The target is a DUF86 domain-containing protein from Promicromonospora.

Target sequence: MTGGVAGSTGGDGAADREKVARYLADLARFGEQARRLVSEGHEAYMAQTFDGERSRGFGEHIVLNIATVAERLPEWFKEQHPDIGWPALKGMRNLIAHVYDGVDDELVWRALEKRVPWMVEELLH

Starting nanobody binder, numbered sequentially along the chain: QVQLVETGGGLVQPGGSLRLSCTASGFTRPLKLMTWYRQAPGKQRELVAVIIPKYGLTNYTDSVRGRFTISRDNTKNMVYLQMNSLKPEDTAVYYCNVNGRESWGQGTQVTVSS

Here is the predicted structure of the unmutated complex.
Amino acid sequence: MTGGVAGSTGGDGAADREKVARYLADLARFGEQARRLVSEGHEAYMAQTFDGERSRGFGEHIVLNIATVAERLPEWFKEQHPDIGWPALKGMRNLIAHVYDGVDDELVWRALEKRVPWMVEELLH
Amino acid sequence: QVQLVETGGGLVQPGGSLRLSCTASGFTRPLKLMTWYRQAPGKQRELVAVIIPKYGLTNYTDSVRGRFTISRDNTKNMVYLQMNSLKPEDTAVYYCNVNGRESWGQGTQVTVSS
């Protein structure tokens, strides 16, 4: 093995494009999840009940998944869509700050309500 | 609102072929992302194929790569899955999906058996 990196990395352009297809399908699914969650209403999302806790937990899951996709999408694809604000999407993970006291539920809600649907529409339109 | 109708399933022998069709209605815009899923009895629904026309991209789960081809007819809001070299493990109900929505049609049964 002569270093092991050049052959496998340089020859995978088709695999890279296929990964983008899968990531975009995931983003579409996450966007629909966000749309459905938001359709239940802000009051329900913020409720201090078991159902509200489940809703917020799911909302956080959606945000984390989107941030992961934004992190893993290839740079060539992200360069084709500079208006998306990829650093901001990756940074949505910070809304779920495990080191600090609690999650800012209102910021997560606003991301699910506005940022996420807009991003999905922009990418798939 | 959005309605999905899958057709084209049936009983075939191993090695046979089928072409599934999905008609999507209730859309005001062209379909932007289309997928096929399948669900065998007692199992979770799994992704089979994706097509995203805007980018010229497709993806297939490894077990069907090279045997199945996803395509679409932009003028009729139709999505197809050409399934060749069918195997018993392809037996499932097949569902199409559009734009990642969580609404599903009734699906179409594919049975590969001797």
């Amino acid at each position: 093995m002569t270093g092991g990196v050049a052959g496998s990395t340089g020859g995978d352009g088709a695999a890279d494009r296929e990964k983008v297809a899968r990531y975009l399908a995931d983003l579409a699914r996450f966007g629909e999840q966000a749309r459905r969650l938001v359709s239940e209403g802000h009051e329900a999302y913020m409720a201090q009940t078991f159902d509200g806790e489940r809703s917020r937990g799911f909302g956080e899951h959606i945000v984390l998944n989107i941030a992961t996709v934004a992190e893993r999408l290839p740079e060539w694809f992200k360069e084709q869509h500079p208006d998306i604000g990829w650093p901001a999407l990756k940074g949505m993970r910070n809304l779920i700050a495990h080191v600090y006291d609690g999650v800012d539920d209102e910021l997560v809600w606003r991301a699910l309500e506005k940022r996420v649907p807009w991003m999905v529409e922009e990418l798939l339109h | 609102q959005v309605q999905l109708v899958e057709t084209g399933g049936g009983l075939v022998q191993p090695g046979g072929s089928l072409r599934l069709s999905c008609t999507a209605s209730g859309f005001t815009r062209p379909l932007k992302l289309m997928t096929w899923y399948r669900q065998a009895p007692g199992k979770q629904r799994e992704l089979v194929a994706v097509i995203i026309p805007k980018y010229g991209l497709t993806n297939y789960t490894d077990s069907v790569r090279g045997r199945f081809t996803i395509s679409r007819d932009n003028t009729k809001n139709m999505v197809y899955l050409q399934m060749n070299s069918l195997k018993p493990e392809d037996t499932a109900v097949y569902y199409c999906n559009v734009n990642g929505r969580e609404s599903w049609g009734q699906g179409t049964q594919v049975t590969v058996s001797s």

All structures and effects on binding described here are computed predictions, not laboratory measurements.

The first round makes the mutation L33Y in the binder's CDR1, where leucine packs against target A25 and L124. The predicted effect is strongly negative, and the starting sequence remains the working design. The model cannot place the variant reliably, probably because the ring is too bulky for this spot.

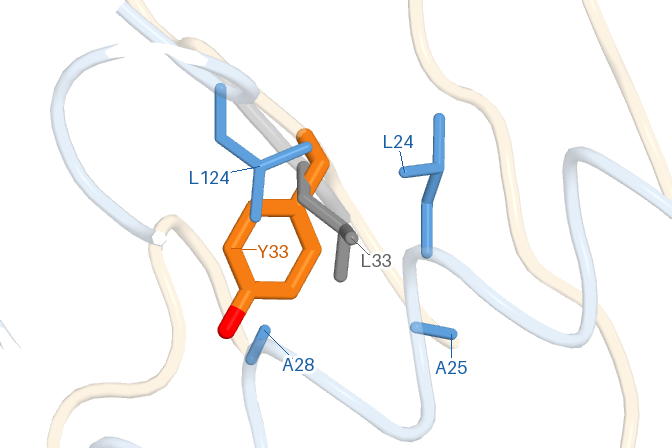
L33Y beside target L24, A25, A28 and L124, with the old side chain gray, the new one orange and target residues blue. Throughout, dashed lines are the polar contacts of just the one model drawn; the text follows the consensus of the predictions, so the two can differ.

Round two tries G56Y in CDR2, at a glycine whose backbone hydrogen-bonds to target R17. The variant ranks worse and is dropped. Tyrosine only grazes R17, and although binder V50 gains contact with target A21, binder K54 loses its hold on target E122 and H125. The loop may need glycine's backbone freedom.

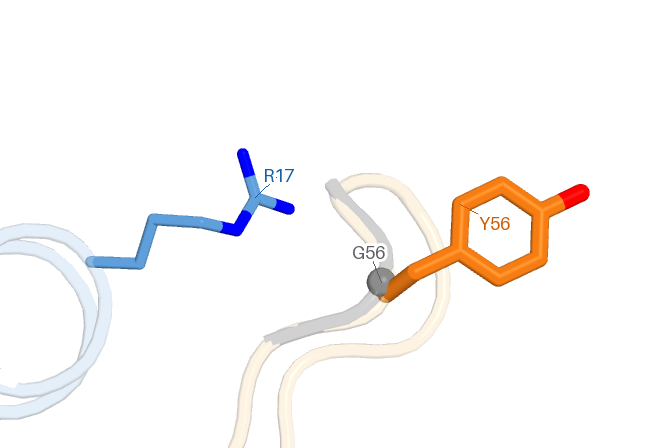
G56Y with target R17.

In CDR3, G100Q replaces a glycine that scarcely reaches target A28, R29 and E32. The modelled interface improves, and this becomes the working design. Glutamine hydrogen-bonds to the backbone of target A25 and packs against A28 and R29, apparently filling unused space along the helix.

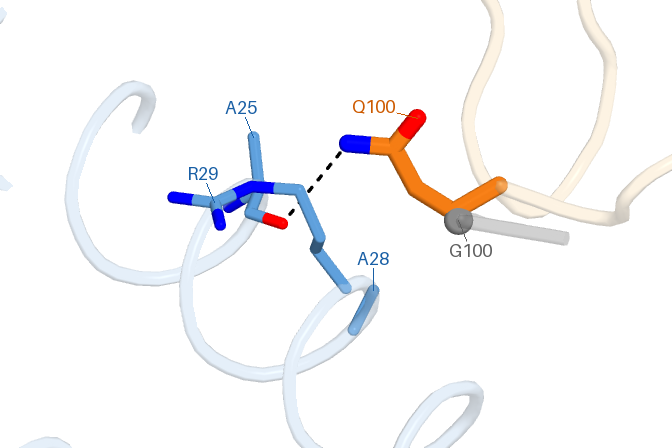
G100Q with target A25, A28 and R29.

Next comes L57Y, at a CDR2 leucine resting on target R17, V20 and A21. It ranks far worse and is discarded. No reliable binding mode emerges, which suggests that this patch suits the shape of leucine better than a long, rigid ring.

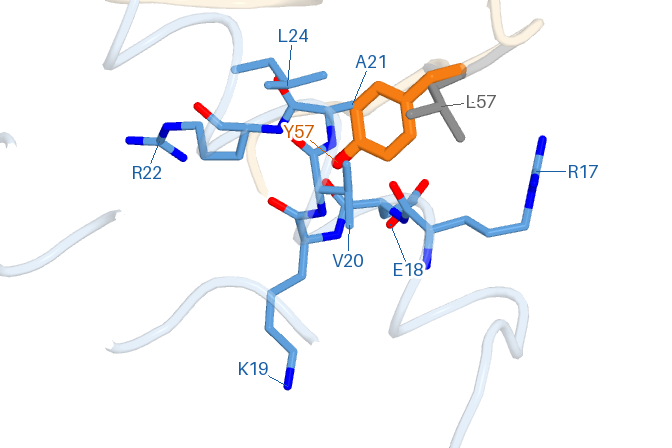
L57Y laid onto the earlier design's pose, near target R17, V20, A21 and L24.

Round five revisits L33Y, now with Q100 in the binder, again replacing the leucine against target A25 and L124. The modelled interface deteriorates sharply, so leucine stays. The placement is once more uncertain, and the added CDR3 contacts evidently cannot offset the likely crowding.

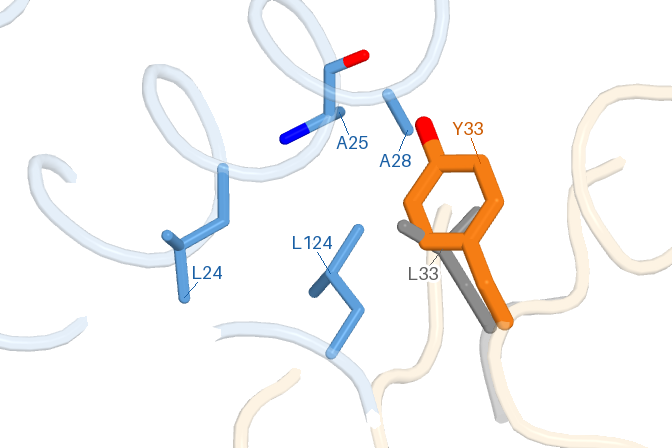
L33Y in the Q100 background, with target L24, A25, A28 and L124.

I52Q changes a CDR2 isoleucine that packs against target A21 and L24. The predicted effect is strongly negative, and the mutation is rejected. The model finds no dependable arrangement. A plausible reason is that an amide pressed against nonpolar side chains gives up water without gaining hydrogen-bond partners.

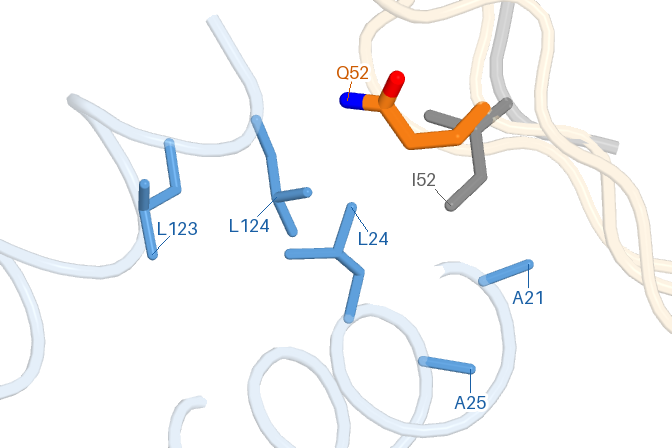
I52Q with target A21, L24, A25, L123 and L124.

Round seven makes L57P, replacing the binder leucine that covers target R17, V20 and A21. This variant ranks far worse and is set aside. It too lacks a trustworthy pose. Proline shortens the side chain and constrains the backbone, so, like tyrosine, it probably cannot reproduce leucine's fit.

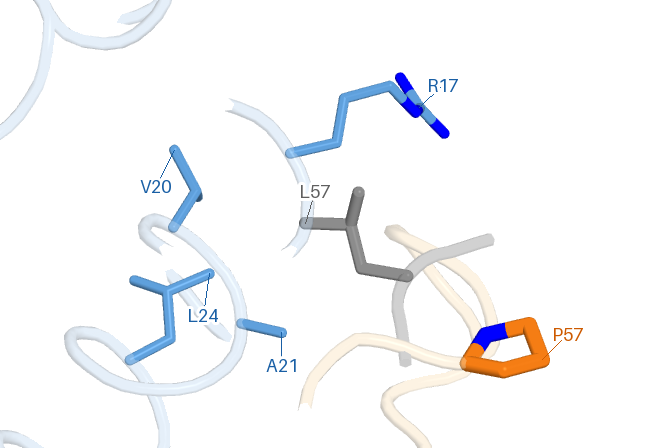
L57P laid onto the earlier design's pose, near target R17, V20, A21 and L24.

The neighboring CDR2 mutation T58H alters a threonine that only brushes target E18 and A21. The ranking hardly moves, and threonine is retained. Histidine makes the same faint contacts, while binder V50 slips off target A25. This side chain seems to contribute little.

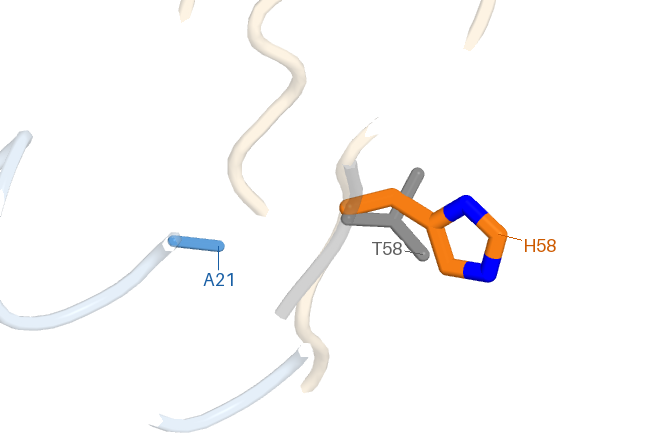
T58H with target A21.

K32Y, in CDR1, replaces a lysine lying against target L124 and H125 at the end of the chain. The predicted effect is positive, and Y32 joins Q100 in the working design. Tyrosine touches the same residues, while binder L33 loses contact with target L124. The contacts alone do not explain the gain, though a ring may cover leucine and histidine better than a flexible, charged chain does.

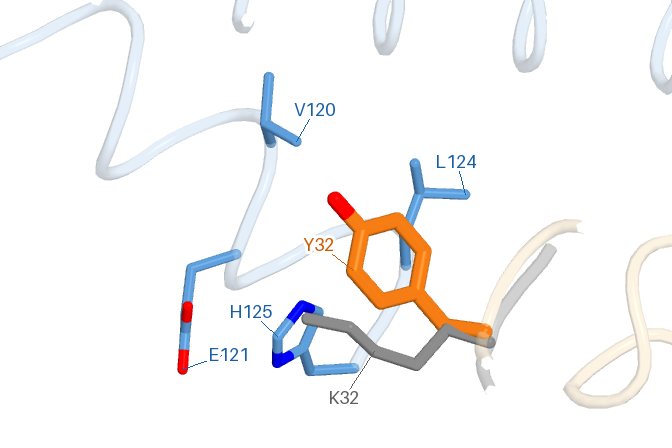
K32Y with target V120, E121, L124 and H125.

Round ten tests Q100R, at the binder glutamine that bonds to the backbone of target A25 and packs on A28 and R29. The variant ranks worse, so glutamine stays. Arginine preserves those contacts but brings a positive charge close to target R29, and repulsion is a likely cost. Binder E102 gains a salt bridge to target R36, but binder L47, V50 and K54 lose contacts with target R22, A25 and L123, respectively.

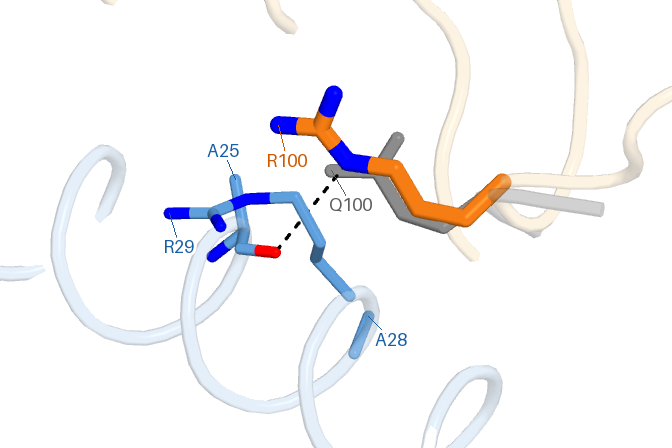
Q100R with target A25, A28 and R29.

Q100F replaces the same glutamine, with its hydrogen bond and packing along the target helix. The predicted effect is roughly neutral, and the mutation is not adopted. Phenylalanine lacks the hydrogen bond but lies across target A25, A28, R29 and E32. Binder E102 again pairs with target R36, and binder L47 leaves target R22. Broader packing may make up for the missing bond.

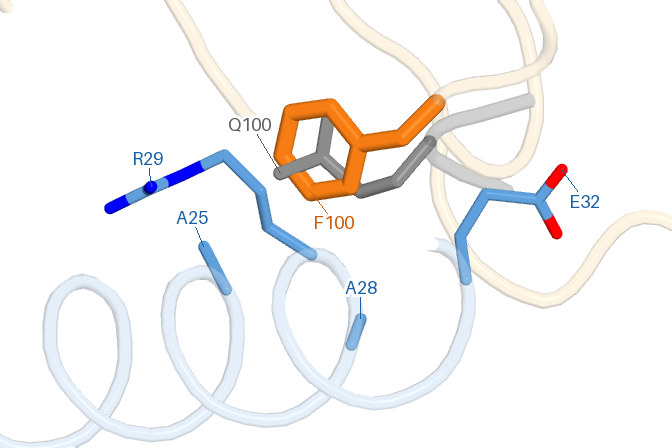
Q100F with target A25, A28, R29 and E32.

In CDR2, V50F enlarges a valine that touches target A25. The variant ranks about the same, and valine is kept. The ring reaches target A21 as well as A25, and binder P30 meets target H125. However, binder L47 and N59 lose target R22, and N59 also loses its hydrogen bond to the backbone of target E18. Gains and losses appear to cancel.

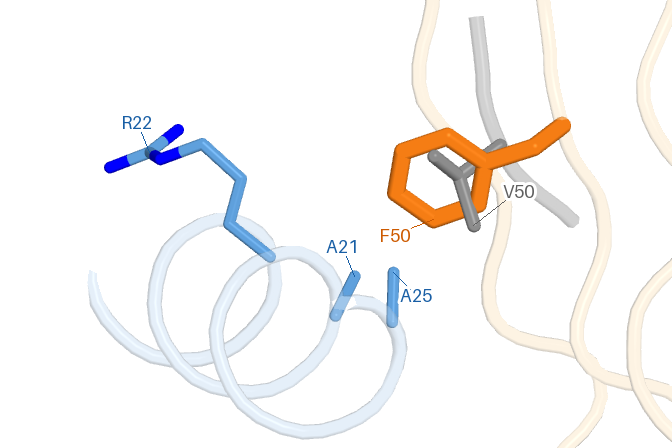
V50F with target A21, R22 and A25.

Round thirteen introduces I52H, at the binder isoleucine against target A21 and L24. The modelled interface deteriorates greatly, and the working design is unchanged. As with glutamine, the binder cannot be placed with confidence. Both results suggest that this site needs a nonpolar side chain of roughly isoleucine's shape.

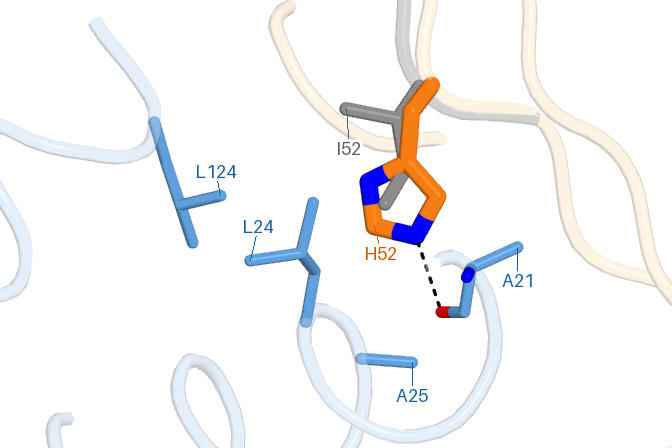
I52H with target A21, L24, A25 and L124.

L33M changes the CDR1 leucine, which now packs only against target A25. The predicted effect is negative, and the mutation is dropped. Methionine reaches target A25, A28 and L124, while binder E102 gains its bridge to target R36 and binder L47 loses target R22. Touching more residues is no guarantee of a better fit, and the longer chain may push the surfaces out of alignment.

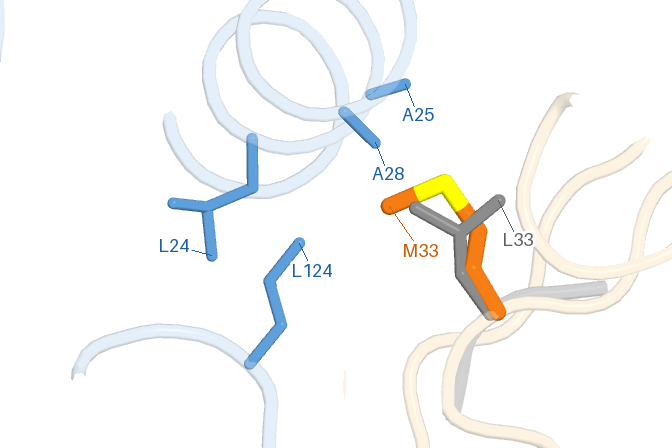
L33M with target L24, A25, A28 and L124.

L33V replaces that same leucine against target A25. This variant ranks better, and the working design now carries Y32, V33 and Q100. Valine keeps the contact, and binder I52 now reaches target A25 too. Taken with tyrosine and methionine, this points to a tight space in which a shorter side chain lets its neighbors settle closer.

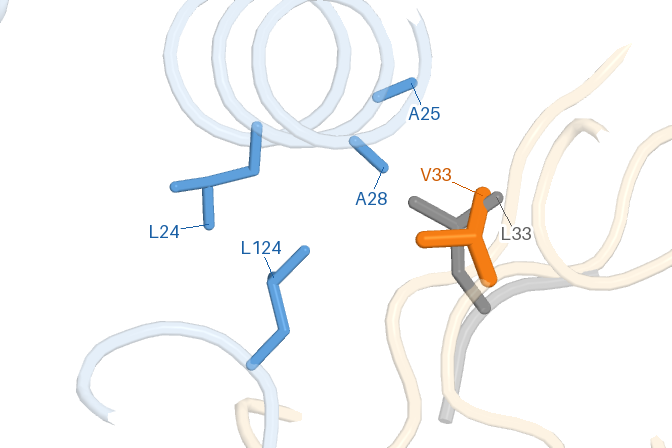
L33V with target L24, A25, A28 and L124.

In CDR3, R101G removes an arginine that packs against and forms a salt bridge with target E32, while lying near target R35. The ranking is essentially unchanged, and arginine stays. Glycine makes almost no contact with E32. Losing the attraction may be balanced by relieving the repulsion from R35.

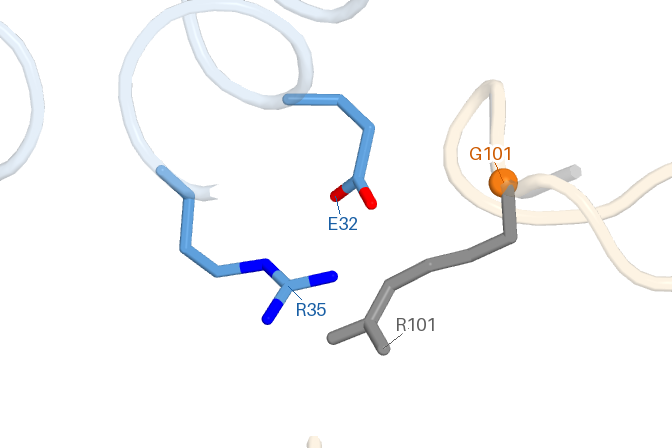
R101G with target E32 and R35.

Round seventeen tries Y55W in CDR2. The tyrosine packs among target L24, F77, H81 and L123, and hydrogen-bonds to H81 and the L123 backbone. The modelled interface deteriorates, so tyrosine is retained. Tryptophan still touches L24, F77 and H81 and bonds to the L123 backbone, but loses the bond to H81 and the packing on L123. The pocket seems better matched to tyrosine's size and hydroxyl group.

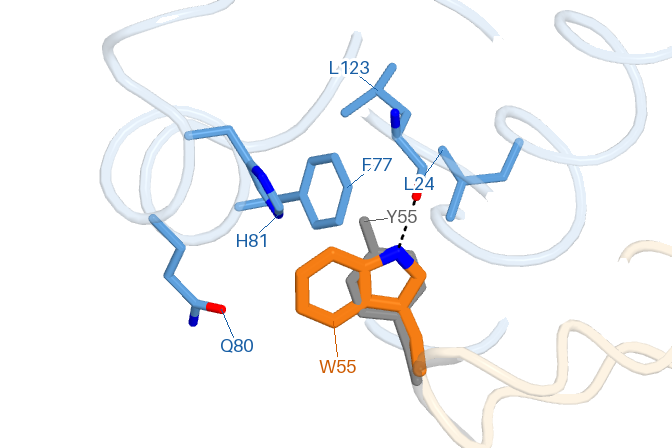
Y55W with target L24, F77, Q80, H81 and L123.

E102D shortens a CDR3 glutamate that makes only glancing contact with target R36 in the working design. The predicted effect is negligible, and the mutation is not carried forward. Aspartate packs against R36 and forms a salt bridge with it, but water may compete well for a charge pair at the edge of the interface.

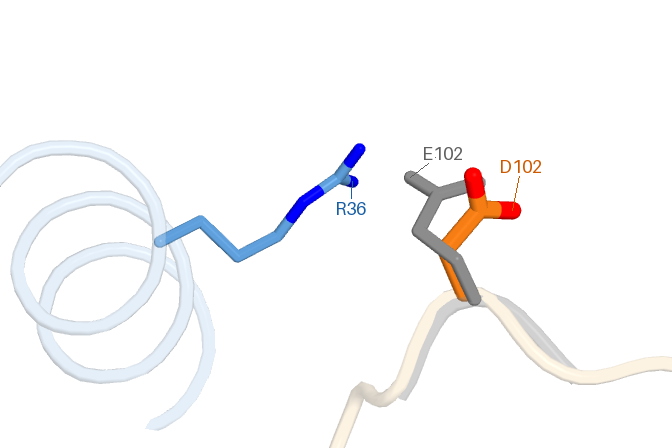
E102D with target R36.

In CDR1, R29S replaces the binder arginine that forms a salt bridge with target E121. The variant ranks about level with the working design, which stays as it is. Serine makes no persistent contact with the target, so this bridge also appears dispensable.

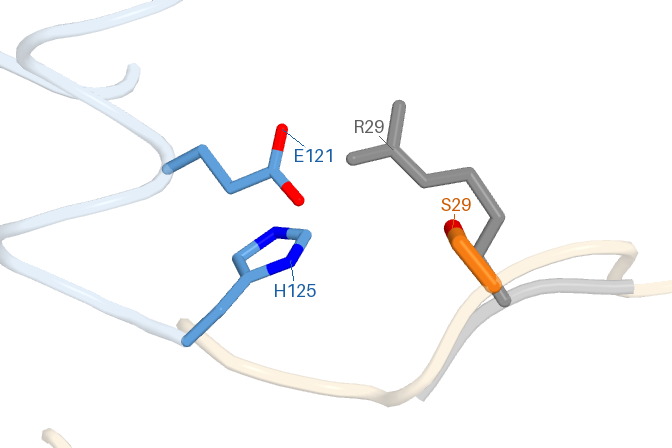
R29S with target E121 and H125.

The best design overall combines K32Y, L33V and G100Q. It ranks far better than the start, and its interface is predicted with confidence.

Final sequence: QVQLVETGGGLVQPGGSLRLSCTASGFTRPLYVMTWYRQAPGKQRELVAVIIPKYGLTNYTDSVRGRFTISRDNTKNMVYLQMNSLKPEDTAVYYCNVNQRESWGQGTQVTVSS

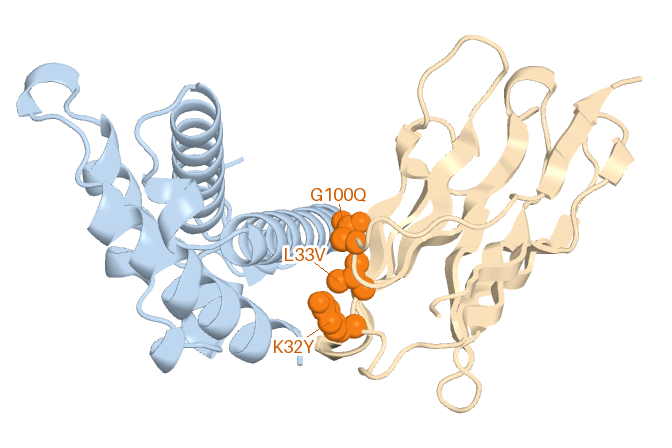
The whole final complex, with the target pale blue, the binder pale orange and side chains that differ from the start as orange spheres.

The predictions favor a binder that fits closely against the nonpolar helical surface around target V20, A21, L24 and A25. Binder I52 and L57 appear central to this fit, and position 33 does best with a compact valine. Tyrosine is preferred at binder position 55, where it packs and hydrogen-bonds among target L24, F77, H81 and L123, and at position 32, against target L124 and H125. Binder position 100 favors an uncharged side chain that reaches target A28 and R29, with glutamine and phenylalanine about equal.

The salt bridges to target E32, R36 and E121 each make little predicted difference. The changes to avoid are long or bulky residues at binder position 33, polar ones at 52, tryptophan at 55, tyrosine at 56, tyrosine or proline at 57, and a positive charge at 100, beside the target's R29.